User: The target is an actinomycete NUDIX domain-containing protein: MRRRIVRIATPTYTLGSVVLVMDEDRTRLLMLRQPPGRRWSLPAGLLNRREQPVEGGRRELAEETGIEADLAELVPADPCAVVHTSGRWVDNVFRLVRDPATTEITVDGHEVWDAAWHPVDDLPEMTRATAKLLAHYGLGPLAAGDPATEPPAAA

The starting binder is a nanobody: QVQLQESGGGLVQSGGSLRLSCAASRNISDFIIMGWYRQAPGNQRELVASITSDGSTKYVDSVKGRFTISRDIAENTVYLQMNSLNPEDTAVYYCKGYLQIGIRNVGYWGKGTQVTVSS

Here is the predicted structure of the unmutated complex.
């Protein structure tokens, strides 16, 4: 009885993973463009059943960009997760360091139309959901202050 | 859960017509975009036609004037009317829909329906 009542009344969330792929100095961010529009987003996707968030992040990154990463390279961001305000979605957020000059990117042309590195002080037009997520990390048009004019603090 | 089910395929003579249907398990107005793709043996899957949530349509050049994509929101169904068919239209036709989940568009495929145009 008690366990069943809690399940019925307790909110449920759809889980995903997002990967912030940046250079070591955090001056460039890898972004994706996918159908149907011209607005950009991030490497991301829903978790499969019984998949851990870091595994989902690695899988989606590889599928969408061709970038192969070890699980140890995917470091939880701070904050480690973002709850989206318009729905019941939670994205677990990871960081990955890659050098834009040496990182090969391959898109499938179907699910992802383009992937490219963008300077953090000149990010492209992005979906509203992406802008809201990036703001938690001091990036993009919705961040408090203007993070595009102030370099990130050294780790 | 999202499920898409195609129907209406079959064998038709050159110059004939078919109407494909794609029934969705949820309100089709929730999809950012829905579309029809096709794959002939030995080829990659290609977009044929698409319709956005606001009703805007797009077509690949090879089907313009012959194919019409449409939808019936009340029936949760997207249609592809195919006229003036020729043997080069022979393919498995797939329905696809995109939902925005979090920050990403997630694509869902149907299982496909065979269209065969005889000469």

How does it sit?

Reply: With each chain numbered sequentially, binder Ile32 and Ile33 in CDR1 rest against target Pro36. CDR3 does the rest: Ile101 meets target Leu46 and Trp89, Ile103 lies among hydrophobic residues including Val18, Ala129 and Leu133, and Tyr98 and Asn105 touch the Gln34–Pro36 stretch. Binder Lys96 and Arg104 form salt bridges with target Glu111 and Glu64, respectively. All structures and binding effects here are predicted, not measured.

User: Each round mutates the parent, the best design so far. What does G102N in CDR3 do?

Reply: It ranks worse. Binder Gly102 only grazes target His84, Trp89, Asp91 and Ala129, and with asparagine the complex cannot be placed reliably. The loop may need glycine's small size or backbone freedom.

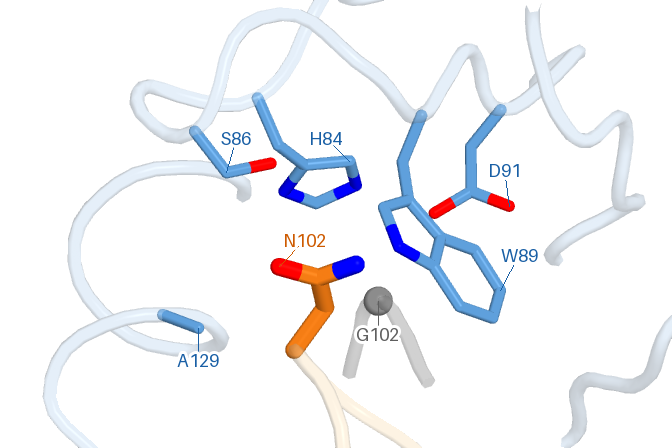
G102N near target His84, Trp89, Asp91 and Ala129, with the old side chain gray, the new one orange and target residues blue. Here and below, any dashes link polar atoms that lie close in one sampled model; the text follows the consensus of the predictions, so the two can differ.

User: What about I33Y in CDR1?

Reply: This mutation is predicted to be beneficial and joins the parent. Tyrosine keeps isoleucine's contact with target Pro36, perhaps offering the proline ring a flatter face. Binder Arg104 also trades its hydrogen bond to target Gln34 for contact with Gly45.

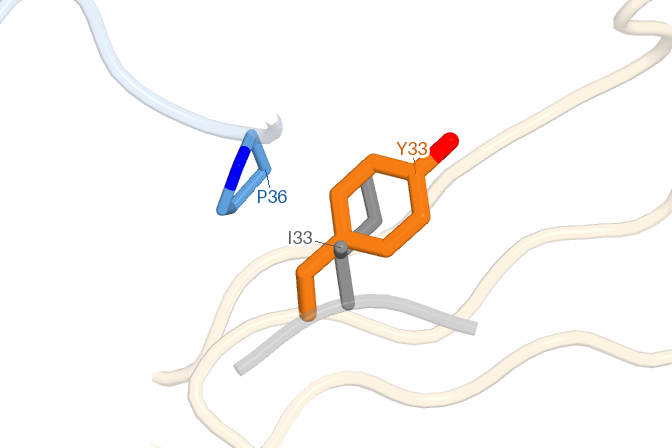
I33Y beside target Pro36.

User: And N105F in CDR3?

Reply: It is computed to be unfavorable. Binder Asn105 hydrogen-bonds to the backbone of target Pro35, touches Pro36 and bonds through its own backbone to Gln34. Phenylalanine leaves the pose uncertain, plausibly because it is bulky and its side chain cannot hydrogen-bond.

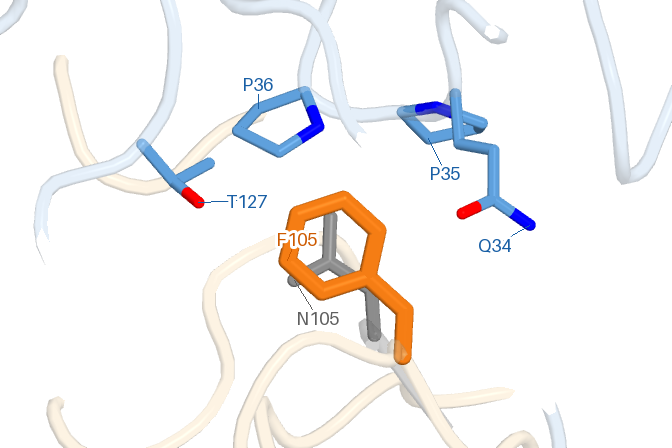
N105F with target Gln34, Pro35, Pro36 and Thr127.

User: How does R104Y, next door, fare?

Reply: It ranks better and is kept. In the parent, binder Arg104 lies along target Ala44, Gly45 and Leu46, its salt bridge now to Asp91. Tyrosine keeps that surface, adds Gly16, Val18 and Trp89, and hydrogen-bonds to Asp91. A ring with a polar tip seems to suit this largely nonpolar site.

The pose also shifts. Binder Tyr33 moves from target Pro36 to Pro35 and Glu111, binder Tyr98 leaves both prolines, and framework Tyr37 gains a hydrogen bond to Glu111.

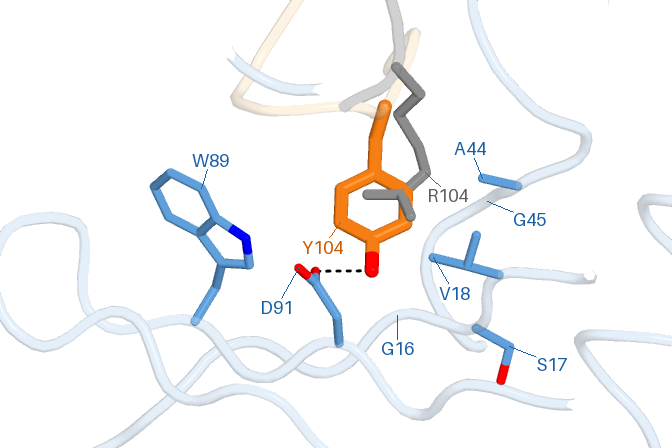
R104Y among target Gly16, Val18, Ala44, Gly45, Trp89 and Asp91.

User: What happens with Y104P?

Reply: It ranks far worse, and no dependable pose emerges. Proline can supply neither tyrosine's broad contact nor its bond to target Asp91, and it may distort CDR3.

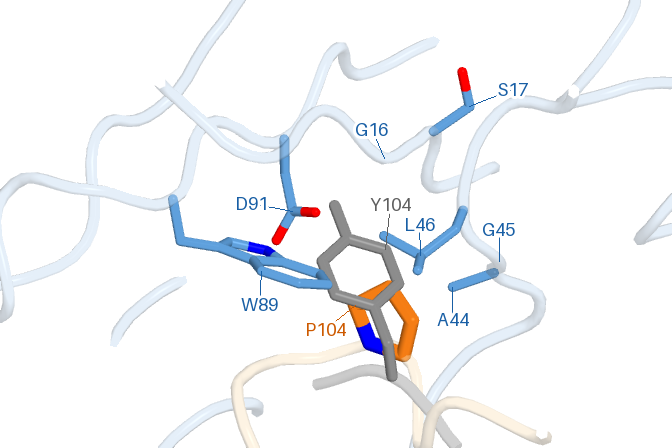
Y104P with target Gly16, Ala44, Gly45, Leu46, Trp89 and Asp91.

User: What is the effect of K96H, at the base of CDR3?

Reply: The prediction is deleterious. Lysine's salt bridge to target Glu111 gives way to a histidine with no consistent contact, probably because it is shorter and mostly uncharged. Binder Tyr33 and Tyr37 lose Glu111 too, and Tyr33 leaves Pro35.

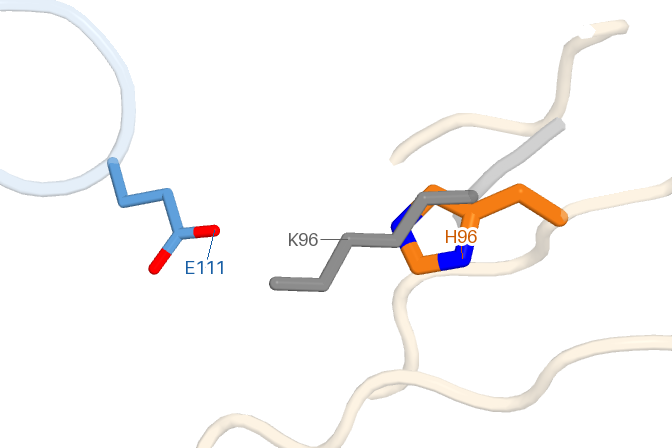
K96H near target Glu111.

User: Suppose I32V in CDR1 and I103V in CDR3 come together?

Reply: The pair is computed to be favorable, and both carry forward. Binder Val32 adds target Pro35 to the existing Pro36 contact, while Val103 keeps Ala129 and Leu133 but gives up Val18. Binder Asn105 regains its hydrogen bond to the Pro35 backbone. Smaller side chains may let the loops settle, though neither mutation can be credited alone.

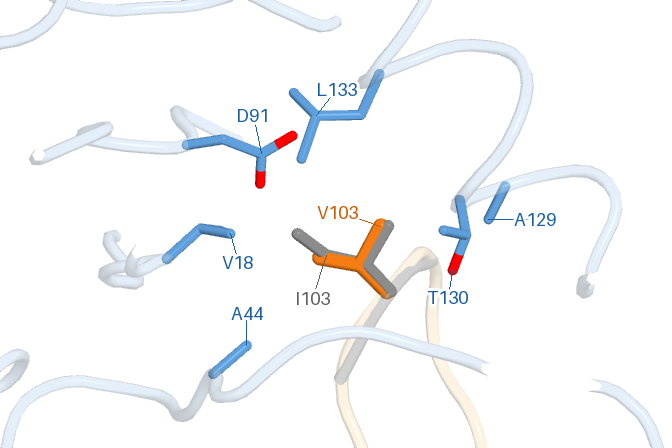
I103V among target Val18, Ala129, Thr130 and Leu133.

User: What does S50E do in CDR2?

Reply: It ranks worse. Binder Ser50 hydrogen-bonds to target His110, whereas glutamate finds no lasting partner. Binder Asn105 gains a bond to Gln34, but the Leu47–His110, Tyr37–Glu111 and Tyr33–Pro35 contacts between binder and target disappear. A longer, acidic side chain may fit poorly near Glu111.

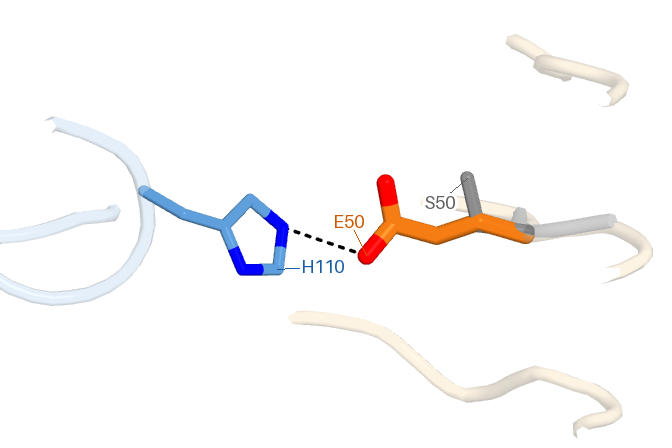
S50E near target His110, with the old binder laid onto the new pose.

User: And Y59R, also in CDR2?

Reply: It is predicted to be neutral, so the parent stays. Tyrosine and arginine both just brush target His110, suggesting a peripheral position.

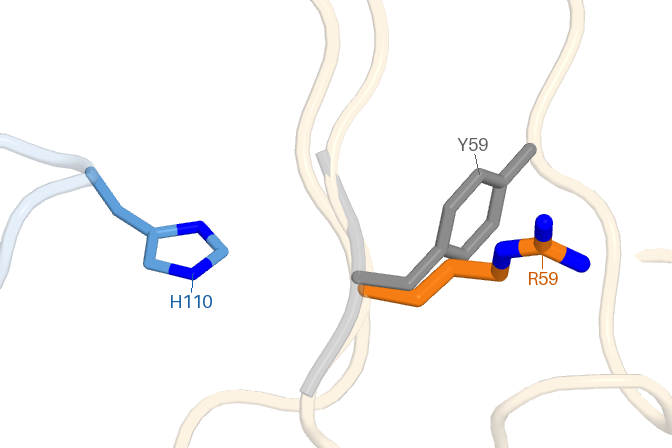
Y59R near target His110.

User: How about Q100E in CDR3?

Reply: It ranks about the same and is not adopted. Glutamine skims target Pro35, Pro36 and Thr127, and glutamate only the latter two. The new charge has no evident partner.

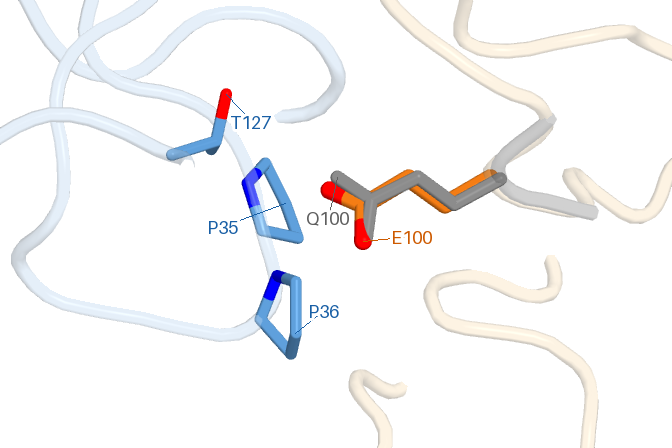
Q100E with target Pro35, Pro36 and Thr127.

User: What comes of Y98P with G102P, both in CDR3?

Reply: Together they are predicted to be strongly deleterious. In the parent, binder Tyr98 leans on and hydrogen-bonds to target Glu111, while Gly102 grazes Ala129. With the prolines, the binder's placement becomes unreliable. They may force the loop out of shape, but their effects cannot be separated.

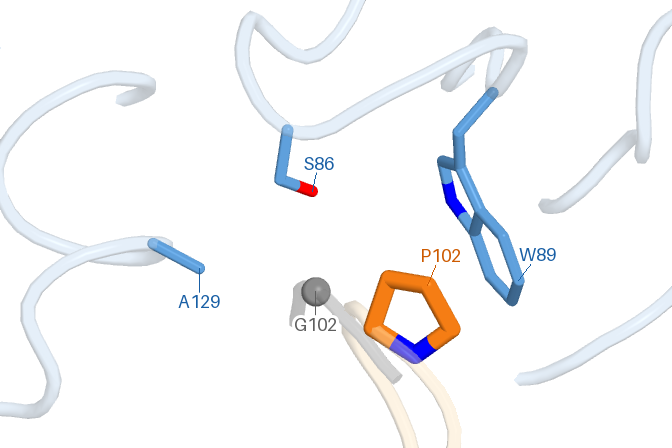
G102P with target Ser86, Trp89 and Ala129.

User: And K58R in CDR2 combined with K96S?

Reply: The combination ranks worse. Binder position 58 exchanges a hydrogen bond to the target Gly109 backbone for contact with Trp113, and Ser96 loses the Glu111 salt bridge. Binder Thr52 gains target Pro36, but Tyr37 and Asn105 lose their bonds to Glu111 and Pro35. The missing salt bridge is a plausible cause, given K96H, although neither mutation is isolated here.

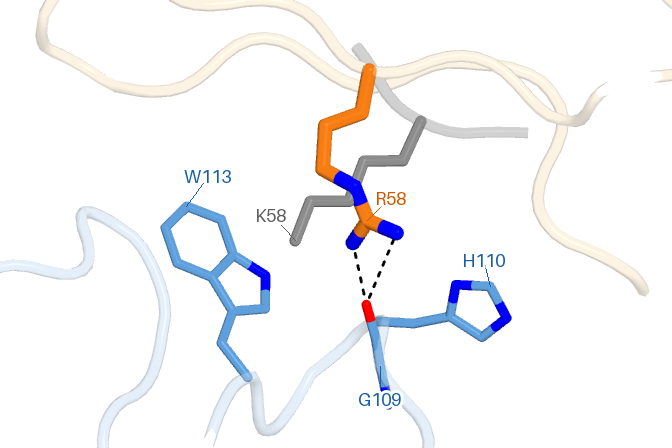
K58R with target Gly109, His110 and Trp113.

User: What does Y104D give?

Reply: It is computed to be highly unfavorable, with no trustworthy pose. Aspartate removes the ring covering target Gly16, Val18 and Ala44 through Leu46, and would bring negative charge toward Asp91. Lost packing and repulsion could both contribute.

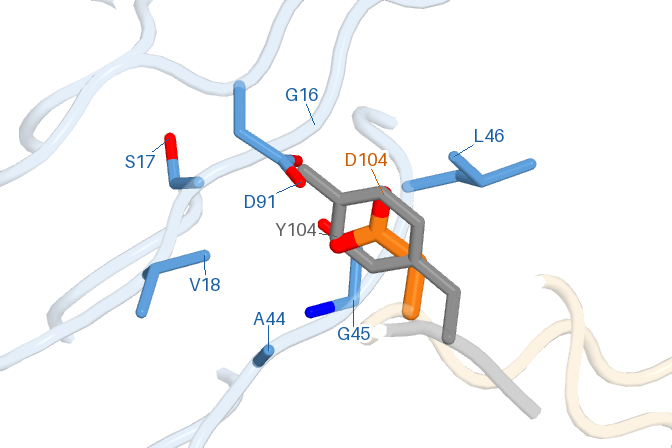
Y104D among target Gly16, Val18, Ala44, Gly45, Leu46 and Asp91.

User: How does Y98I fare?

Reply: It ranks better and enters the parent. Isoleucine gives up tyrosine's hydrogen bond to target Glu111 but still rests against that residue. Binder Lys96 now adds packing to its Glu111 salt bridge, and Asn105 gains contact with target Gln34. The smaller side chain may let its neighbors draw closer.

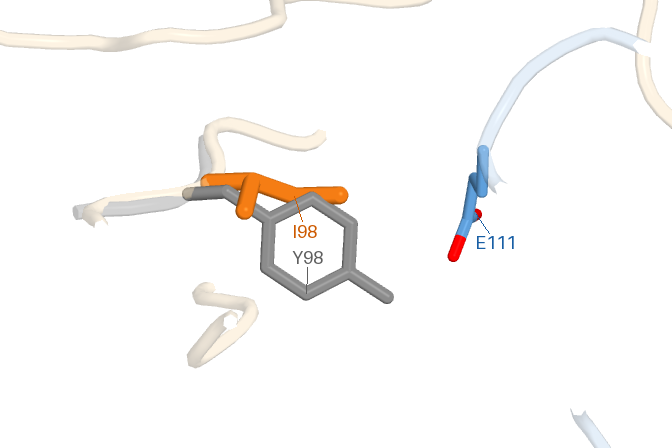
Y98I beside target Glu111.

User: What about V106L in CDR3?

Reply: It is predicted to be deleterious. Both side chains touch target Leu46, but with leucine, binder Asn105 loses its Gln34 contact and its bond to the Pro35 backbone. The extra bulk may nudge the loop aside.

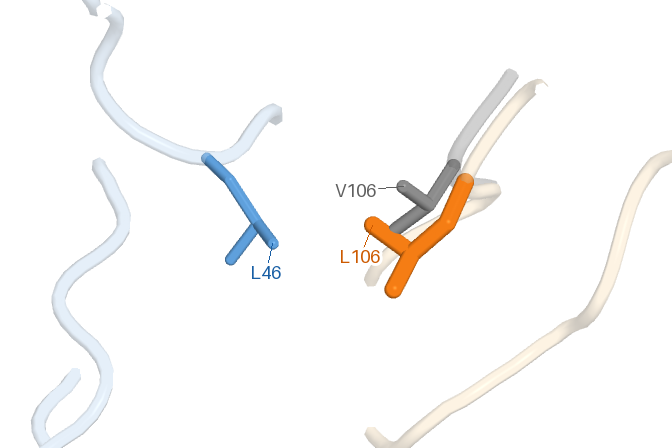
V106L beside target Leu46.

User: And K96G?

Reply: This one ranks far worse. Glycine loses both the salt bridge and the packing with target Glu111. Binder Tyr33 slips from His110 and Glu111 to Trp113, and target Pro35 swaps binder Val32 for Ile98. As with histidine and serine, the loss spreads, suggesting that Lys96 steadies this side of the interface.

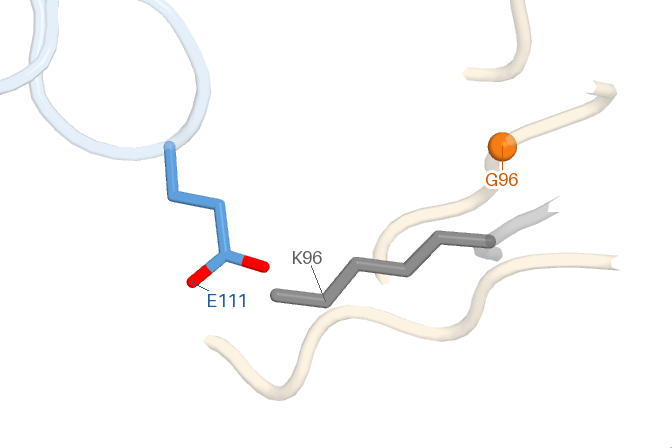
K96G near target Glu111.

User: Which design is best overall?

Reply: The one carrying I32V, I33Y, Y98I, I103V and R104Y ranks far better than the start, with a confidently predicted interface: QVQLQESGGGLVQSGGSLRLSCAASRNISDFVYMGWYRQAPGNQRELVASITSDGSTKYVDSVKGRFTISRDIAENTVYLQMNSLNPEDTAVYYCKGILQIGVYNVGYWGKGTQVTVSS

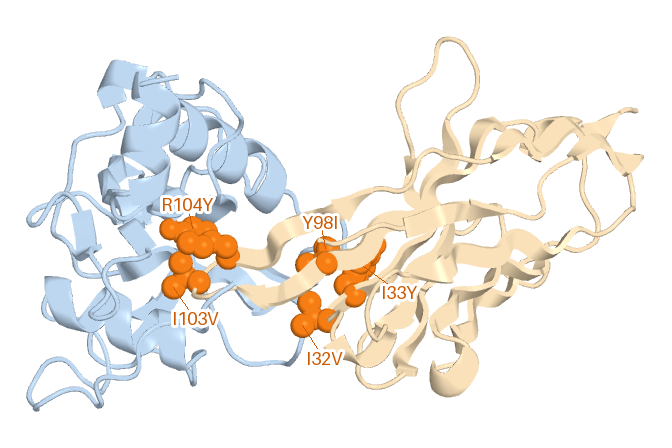
The final complex, target pale blue and binder pale orange, with side chains that differ from the start as orange spheres.

User: What does this target want from a binder?

Reply: The predictions favor tyrosine at binder position 104, spread over the target strands and hydrogen-bonded to Asp91. Around it they favor aliphatic side chains: Ile101 against target Trp89, Val103 against Ala129 and Leu133, and Val106 against Leu46.

At the target's His110–Glu111 loop, they favor binder Lys96 for the salt bridge, with Ile98 and Tyr33 packed alongside. Binder Tyr37, Ser50 and Lys58 supply hydrogen bonds to Glu111, His110 and the Gly109 backbone, respectively. Target Pro35 is met by nonpolar contact from binder Val32 and Tyr33 and a hydrogen bond from Asn105.

They disfavor losing Lys96, acidic residues at 50 or 104, proline at 104 or at 98 and 102 together, and the larger side chains tried at 102, 105 and 106. Binder positions 59 and 100 appear tolerant, though each has only one substitution to judge by.